# Nanobody mutants against a DUF2019 domain-containing protein

The target is a DUF2019 domain-containing protein from Bacillaceae.

Target sequence: MQKDTSKLIDEFIKNAVVQGEATLEGNYKKGNNAANKLIKIIDNMKRDINLAEKMIDKLIESNEPNVKIWACSVALDIDYKFKEAEQILEHITNSPELGILSLSAEMVLENHKGEKTT

Starting nanobody, numbered sequentially along the chain: DVQLVESGGGLVNPGGSLRLSCAASGRTSSNDVMGWFRQAPGKEREFVVAILGGGRTHDAVSLEGRFTISRDNAKNTVYLQINSLRPEDTAVYYCASRRPGPAYSILNIDGYDYWGQGTLVTVSS

The two are predicted to dock like this:
């Protein structure tokens, strides 16, 4: 459990950094590969809420904006530290120096406020 | 499923303007991201501009602000205003839509789930 948590945190950070860099560079194939790896980690987190909460606690403290975006997306999905996650995403959304990543944060927020199709 | 239908393409002179429309129907949401892409002959399809559900827009820097997207939620329609048209703007213009989320940037063609058939814009040389 503990060694698996640390390994998953490291892998999450690695792929979120890669996905963010690929996004800023317009390298969509590299970004897609990193995103797919993140989705697999997130699927693990959603099957084990205790793991997810431990990971989120560490990940939302990251200095990397895209790590926080992905971690906050999971936090909102599982209703863990929901208000804190919203505040982090709102800050990133309102940070124009982050370029396209500020739009990514806004899309995560909108996903949780949106209506479904009729 | 979502159906997207573009209209408004045609032949225009350099320096002219054109407004394209994209009517959406089916299982749409006001939070959907709507975008415009284009494909010039012999080139890959490229991002032009998009609008988020909240109204914030993002356009390709290389287009120098000549392309403006707007959205009419009551009509479930997005528009692309193209100004100061140049011969290199000749392309098939595609409307696309996607759900919001972190997996794909707004620029990333692979993040868009639904596509129109395209409308041709030809700028005379």
């Amino acid at each position: 459990m503990q060694k698996d948590t640390s390994k998953l945190i490291d892998e999450f950070i690695k792929n979120a950094v890669v996905q963010g860099e690929a996004t800023l560079e317009g390298n969509y194939k590299k970004g897609n590969n990193a995103a797919n790896k993140l989705i697999k980690i997130i699927d693990n987190m959603k099957r084990d809420i205790n793991l997810a909460e431990k990971m989120i606690d560490k990940l939302i403290e990251s200095n990397e904006p895209n790590v926080k975006i992905w971690a906050c997306s999971v936090a909102l999905d599982i209703d863990y530290k929901f208000k804190e996650a919203e505040q982090i995403l709102e800050h990133i959304t309102n940070s124009p120096e982050l370029g396209i990543l500020s739009l990514s944060a806004e899309m995560v927020l909108e996903n949780h406020k949106g209506e479904k199709t009729t | 499923d979502v159906q997207l239908v573009e209209s408004g393409g045609g032949l225009v002179n350099p320096g002219g303007s054109l407004r394209l429309s994209c009517a959406a129907s089916g299982r749409t949401s006001s939070n959907d991201v709507m975008g415009w892409f284009r494909q010039a002959p012999g080139k890959e399809r490229e991002f032009v501009v998009a609008i988020l559900g909240g109204g914030r827009t993002h356009d390709a820097v290389s287009l120098e602000g000549r392309f403006t997207i707007s959205r009419d939620n009551a009509k479930n329609t997005v528009y692309l205003q193209i100004n100061s048209l140049r011969p290199e703007d000749t392309a098939v213009y595609y409307c696309a839509s996607r759900r919001p989320g972190p997996a794909y940037s707004i620029l990333n063609i692979d993040g868009y789930d639904y596509w129109g058939q395209g409308t041709l814009v030809t700028v005379s040389s």

All structures and binding effects described here come from computation rather than measurement.

## CDR3 and the target surface around Y28

In this binder, G54S/N108D/I109M is predicted to leave binding about the same as in the starting design, the initial baseline. In CDR2, a backbone hydrogen bond from G54 to target E110 gives way to one from S54 to target E106. In CDR3, D108 lies against target Y28 and hydrogen bonds to target N32, as the similarly shaped asparagine does, while position 109 makes no lasting contact. Binder S105 shifts from target T23 to Y28, and binder D110 loses its bond to N32. These exchanges may roughly cancel, and the baseline stays.

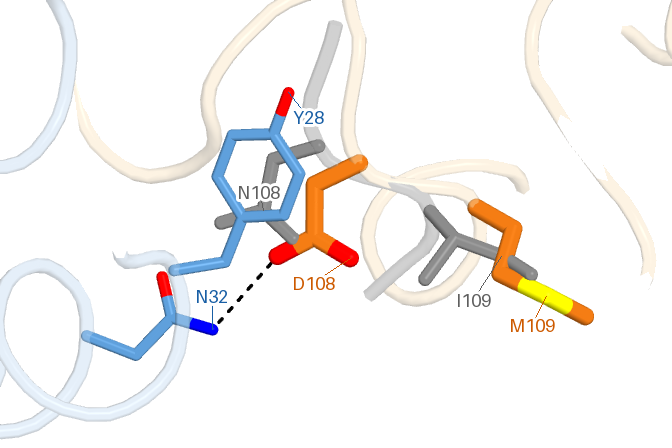
N108D and I109M near target Y28 and N32, with old side chains in gray, new ones in orange and target residues in blue. In every panel, a dashed line is a polar contact in that particular model; the text follows the consensus of the predictions, so the two can differ.

Under A103G/L107R/N108D, the interface with the target is expected to become stronger. Where binder L107 only rests against target Y28, R107 also hydrogen bonds to it and to the backbone of target T23, and reaches target I100. Arginine plausibly suits this mixed surface because it has both a nonpolar stem and a hydrogen-bonding tip. G103 keeps the backbone bond to target Q19, D108 keeps the asparagine's contacts, and binder Y104 gains target A35 and N36. No mutation can be credited individually, and all three enter the baseline.

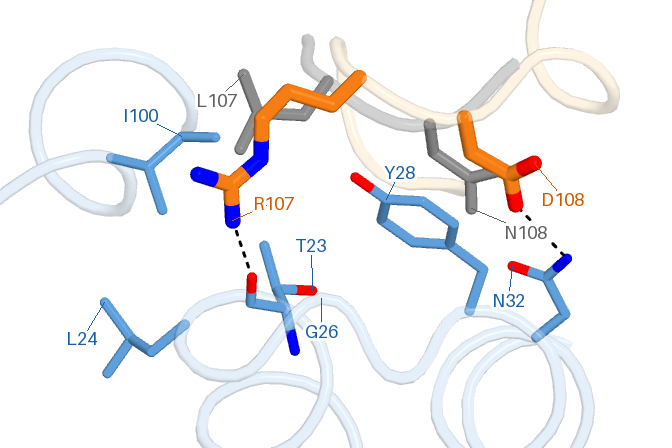
L107R and N108D with target T23, L24, G26, Y28, N32 and I100.

## CDR2 and the target helix bearing L103 and E106

For the binder in complex with the target, R56F is predicted to be a strongly affinity-reducing change. Baseline R56 forms a salt bridge with target E106, hydrogen bonds to target S102 and lies along target L103. The mutant yields no reliable model of the complex. Phenylalanine could supply nonpolar contact but neither the charge nor the hydrogen-bond donors, which probably explains why. The baseline keeps R56.

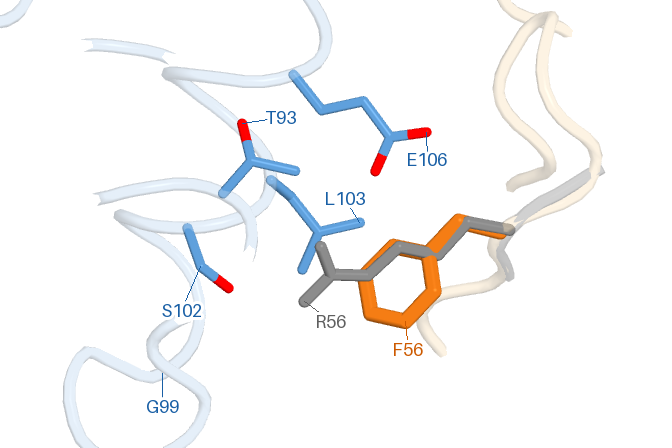
R56F laid onto the baseline pose, near target T93, S102, L103 and E106.

In the L52K/G101Y/R107H mutant, modelled recognition of the target is far poorer, and no binding mode is found with confidence. Binder L52 normally nestles against target L103, E106 and M107, where lysine would bring a charge into largely nonpolar packing. In CDR3, tyrosine adds bulk where G101 only grazes target M107 and N111, and histidine may be too short to reproduce the bonds of R107. Any of these could be responsible, and none is kept.

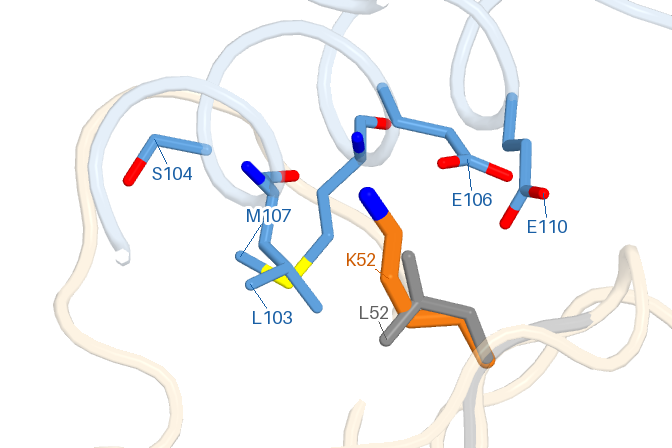
L52K laid onto the baseline pose, near target L103, S104, E106, M107 and E110.

In this binder, L52F is computed to reduce binding sharply. F52 still touches target L103 and M107 but no longer E106. Binder R56 also loses its packing against E106, and in CDR3, G103 and Y104 lose target Q19 and A35, respectively. New hydrogen bonds from binder R56 and S105 appear not to compensate. Hydrophobicity alone thus seems insufficient here, as the larger, rigid ring may unsettle the fit. L52 stays.

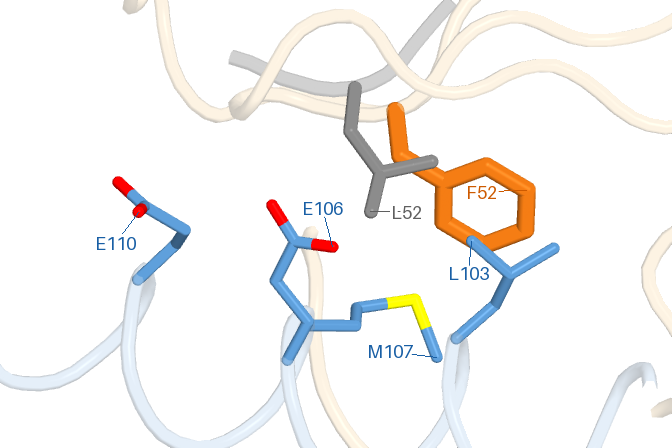
L52F with target L103, E106, M107 and E110.

## The C-terminal side of CDR3

Under D108M, the interface with the target is predicted to become much weaker, and the binder cannot be placed reliably. Aspartate here, like the original asparagine, touches target Y28 while hydrogen bonding to target N32. Methionine is longer and a poor hydrogen-bond partner, so the site probably prefers a short polar side chain. The baseline retains D108.

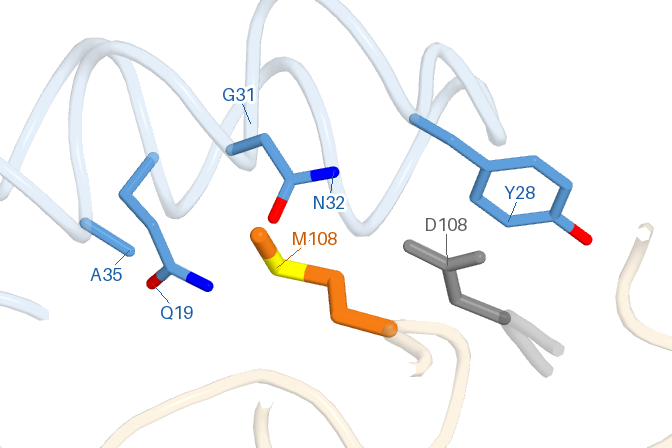
D108M near target Q19, Y28, G31, N32 and A35.

For the binder in complex with the target, S105Y is expected to lower affinity greatly. Baseline S105 sits against target Y28, whereas the mutant has no dependable bound structure. Tyrosine preserves a hydroxyl but carries it on a large ring, for which there may be no room between the loop and the target. The mutation is dropped.

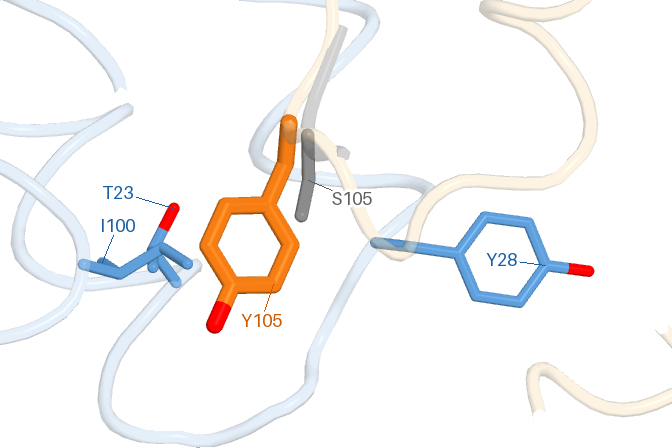
S105Y near target T23, Y28 and I100.

In the I109M mutant, predicted recognition of the target is better. Neither isoleucine nor methionine makes a persistent target contact here, and the only change noted elsewhere is the loss of the hydrogen bond between binder R107 and target Y28. The contacts therefore do not explain the gain. An unbranched side chain may help the loop settle, although the same mutation gives no net benefit alongside G54S/N108D in the starting design. M109 joins the baseline.

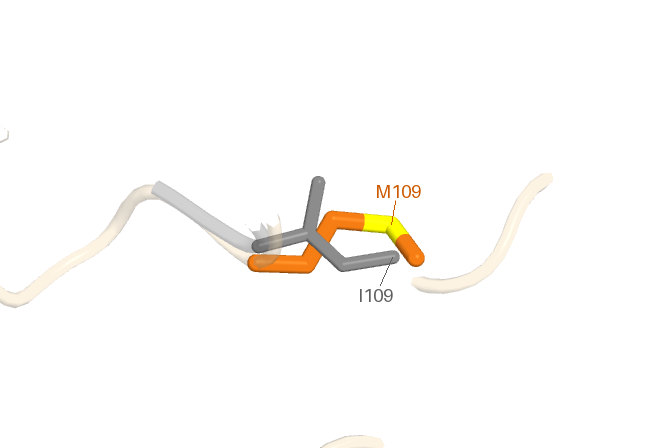
I109M, with no target residue close enough to be drawn.

## Loop contacts around target E106, E110 and W70

In this binder, G54S on its own is predicted to have little effect on binding. Serine again hydrogen bonds to target E106, while the backbone bonds from binder positions 53 and 54 to target E110 disappear. Trading one glutamate partner for another apparently brings no advantage, and G54 remains.

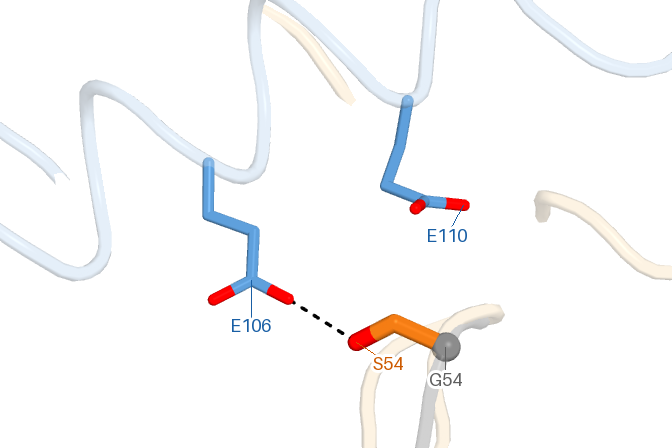
G54S with target E106 and E110.

Under P102Y, the modelled interface with the target becomes much weaker. Binder P102 fits against target W70, S73 and V108, but the tyrosine retains only W70. Binder N31 loses its bond to the backbone of target E110, and binder S105 moves from target Y28 to T23. New bonds from binder G101 to target M107 and from binder D110 to target N32 do not seem to offset this. With the surrounding loop as it stands, the ring appears poorly seated, and the baseline is unchanged.

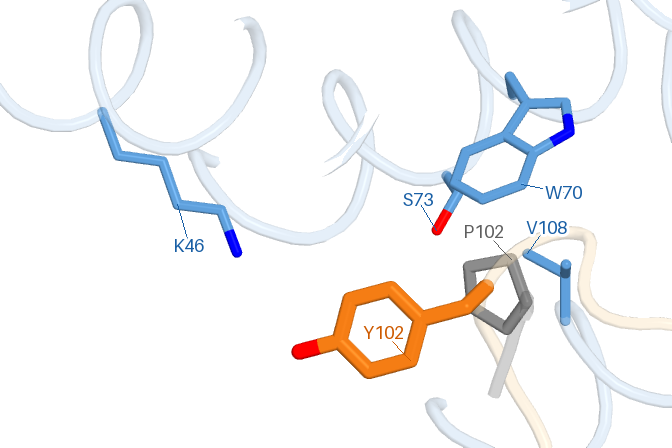
P102Y with target K46, W70, S73 and V108.

For the binder in complex with the target, G26P/T28D/R56M is computed to be strongly affinity-reducing, with no trustworthy pose. The CDR1 positions are peripheral: binder G26 has no stable contact, and binder T28 only brushes target T117 and T118. Methionine resembles the stem of R56 but cannot replace its salt bridge to target E106 or its bonds to target S102 and the T93 backbone. Given the R56F result, this is the likeliest cause, though the CDR1 mutations may contribute. None is retained.

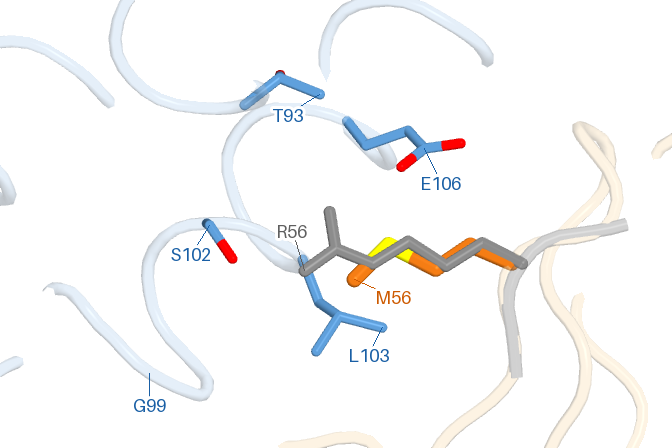
R56M laid onto the baseline pose, near target T93, S102, L103 and E106.

In the G101A/Y104F/I106V mutant, recognition of the target is predicted to be far poorer, and the complex cannot be modelled with confidence. Each CDR3 change is small. Phenylalanine lacks the hydroxyl of Y104, which hydrogen bonds to target N36 and rests on target N32 and A35. Valine shortens a side chain that touches target I100 and M107, and alanine restricts the backbone freedom of G101. Their effects cannot be separated, and the baseline stands.

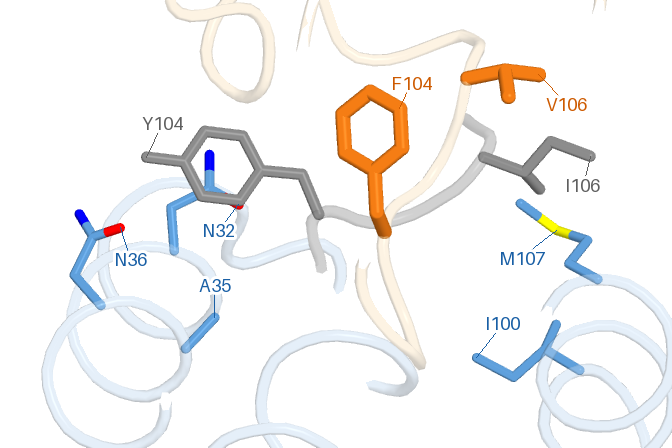
Y104F and I106V near target N32, A35, N36, I100 and M107.

In this binder, N31T/R56N/R99L is expected to reduce binding severely, and no convincing complex emerges. Binder N31 ordinarily bonds to the backbone of target E110, while binder R99 only skims target N111. Asparagine at 56 is polar but neutral, and probably too short to span the arginine's partners, target T93, S102 and E106. The result fits a need for arginine there, though it does not isolate that mutation. All three are discarded.

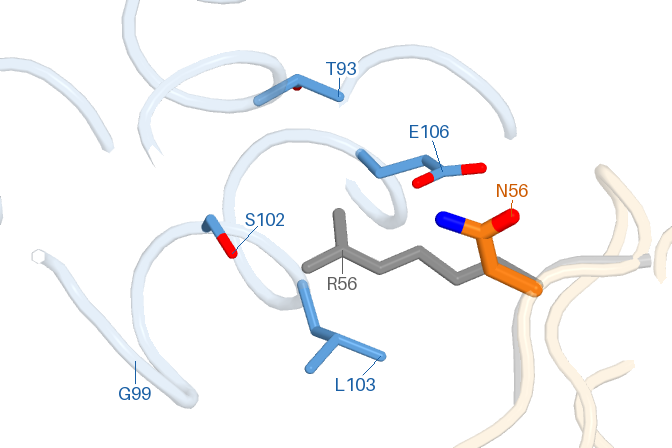
R56N laid onto the baseline pose, near target T93, S102, L103 and E106.

## The tip of CDR3

Under R99N/P102Y/I106P, the interface with the target is predicted to become stronger. Y102 now reaches target I39 and I42 as well as W70, and its backbone bonds to target S73. N99 rests against target M107, and P106 adds target L103 to the I100 and M107 contacts of the isoleucine. Binder G103 and Y104 both engage W70, and framework E44 forms a salt bridge with target K29, although binder N31 and P100 lose contacts. Since P102Y alone is unfavorable, one or both accompanying mutations probably reshape the loop so that the ring finds a hydrophobic seat. This mutant becomes the baseline.

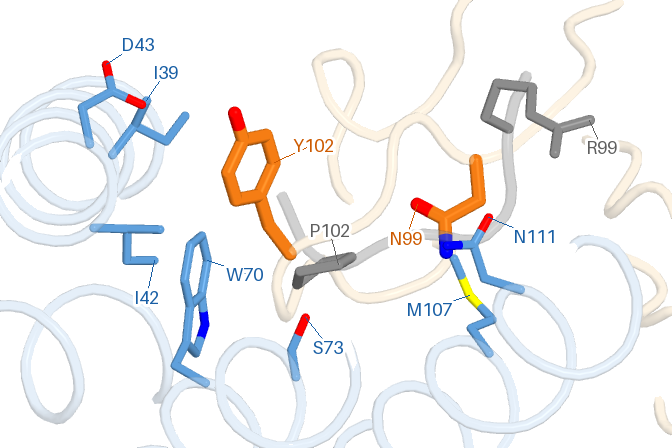
P102Y and R99N with target I39, I42, D43, W70, S73, M107 and N111.

For the binder in complex with the target, Y102P/G103Y/P106L is a change predicted to reduce affinity markedly, leaving no credible bound arrangement. Restoring proline at 102 removes the ring that meets target I39 and I42. Tyrosine at 103 may crowd the backbone's approach to target W70, and leucine gives up the rigidity of P106 against target I100, L103 and M107. Their individual shares are unknown, and the baseline is kept.

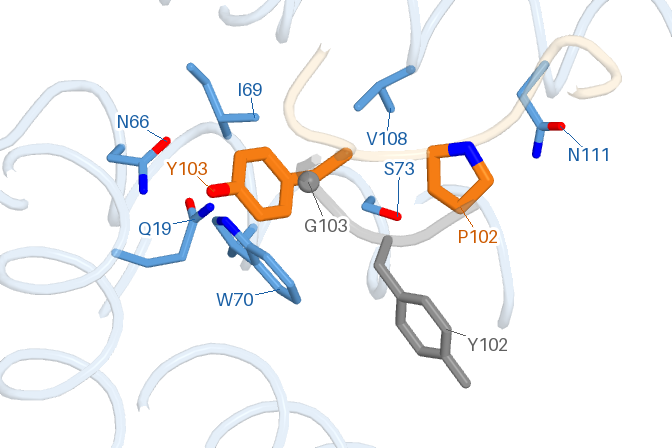
G103Y and Y102P laid onto the baseline pose, near target Q19, N66, I69, W70, S73, V108 and N111.

## What the target wants from a binder

The best design carries R99N/P102Y/A103G/I106P/L107R/N108D/I109M and is predicted, with a confidently modelled interface, to bind far better than the starting nanobody.

Final sequence: DVQLVESGGGLVNPGGSLRLSCAASGRTSSNDVMGWFRQAPGKEREFVVAILGGGRTHDAVSLEGRFTISRDNAKNTVYLQINSLRPEDTAVYYCASRNPGYGYSPRDMDGYDYWGQGTLVTVSS

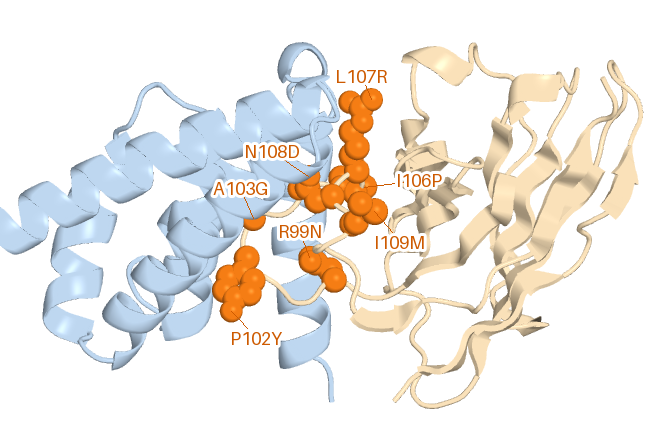
The final complex, with the target in pale blue, the binder in pale orange and side chains that differ from the start as orange spheres.

In CDR2, the predictions favor arginine at 56 to pair with target E106, and leucine at 52 against target L103 and M107. The glycines at 53 and 54 offer backbone bonds to target E110, though serine is tolerated at 54.

In CDR3, they favor tyrosine at 102 against target I39, I42 and W70, but only as tested together with N99 and P106, both of which contact target M107. The best design also has glycine at 103 and tyrosine at 104 beside target W70. Near target T23, it uses a small residue at 105, arginine at 107 and a short polar residue at 108, where aspartate bonds to target Q19 and T23 in the final model. Methionine is preferred at 109 and touches target Y28 in that model.

The predictions argue against losing the arginine at 56, placing aromatic bulk at 52 or 105, using a long nonpolar residue at 108, or introducing Y102 without its accompanying loop changes.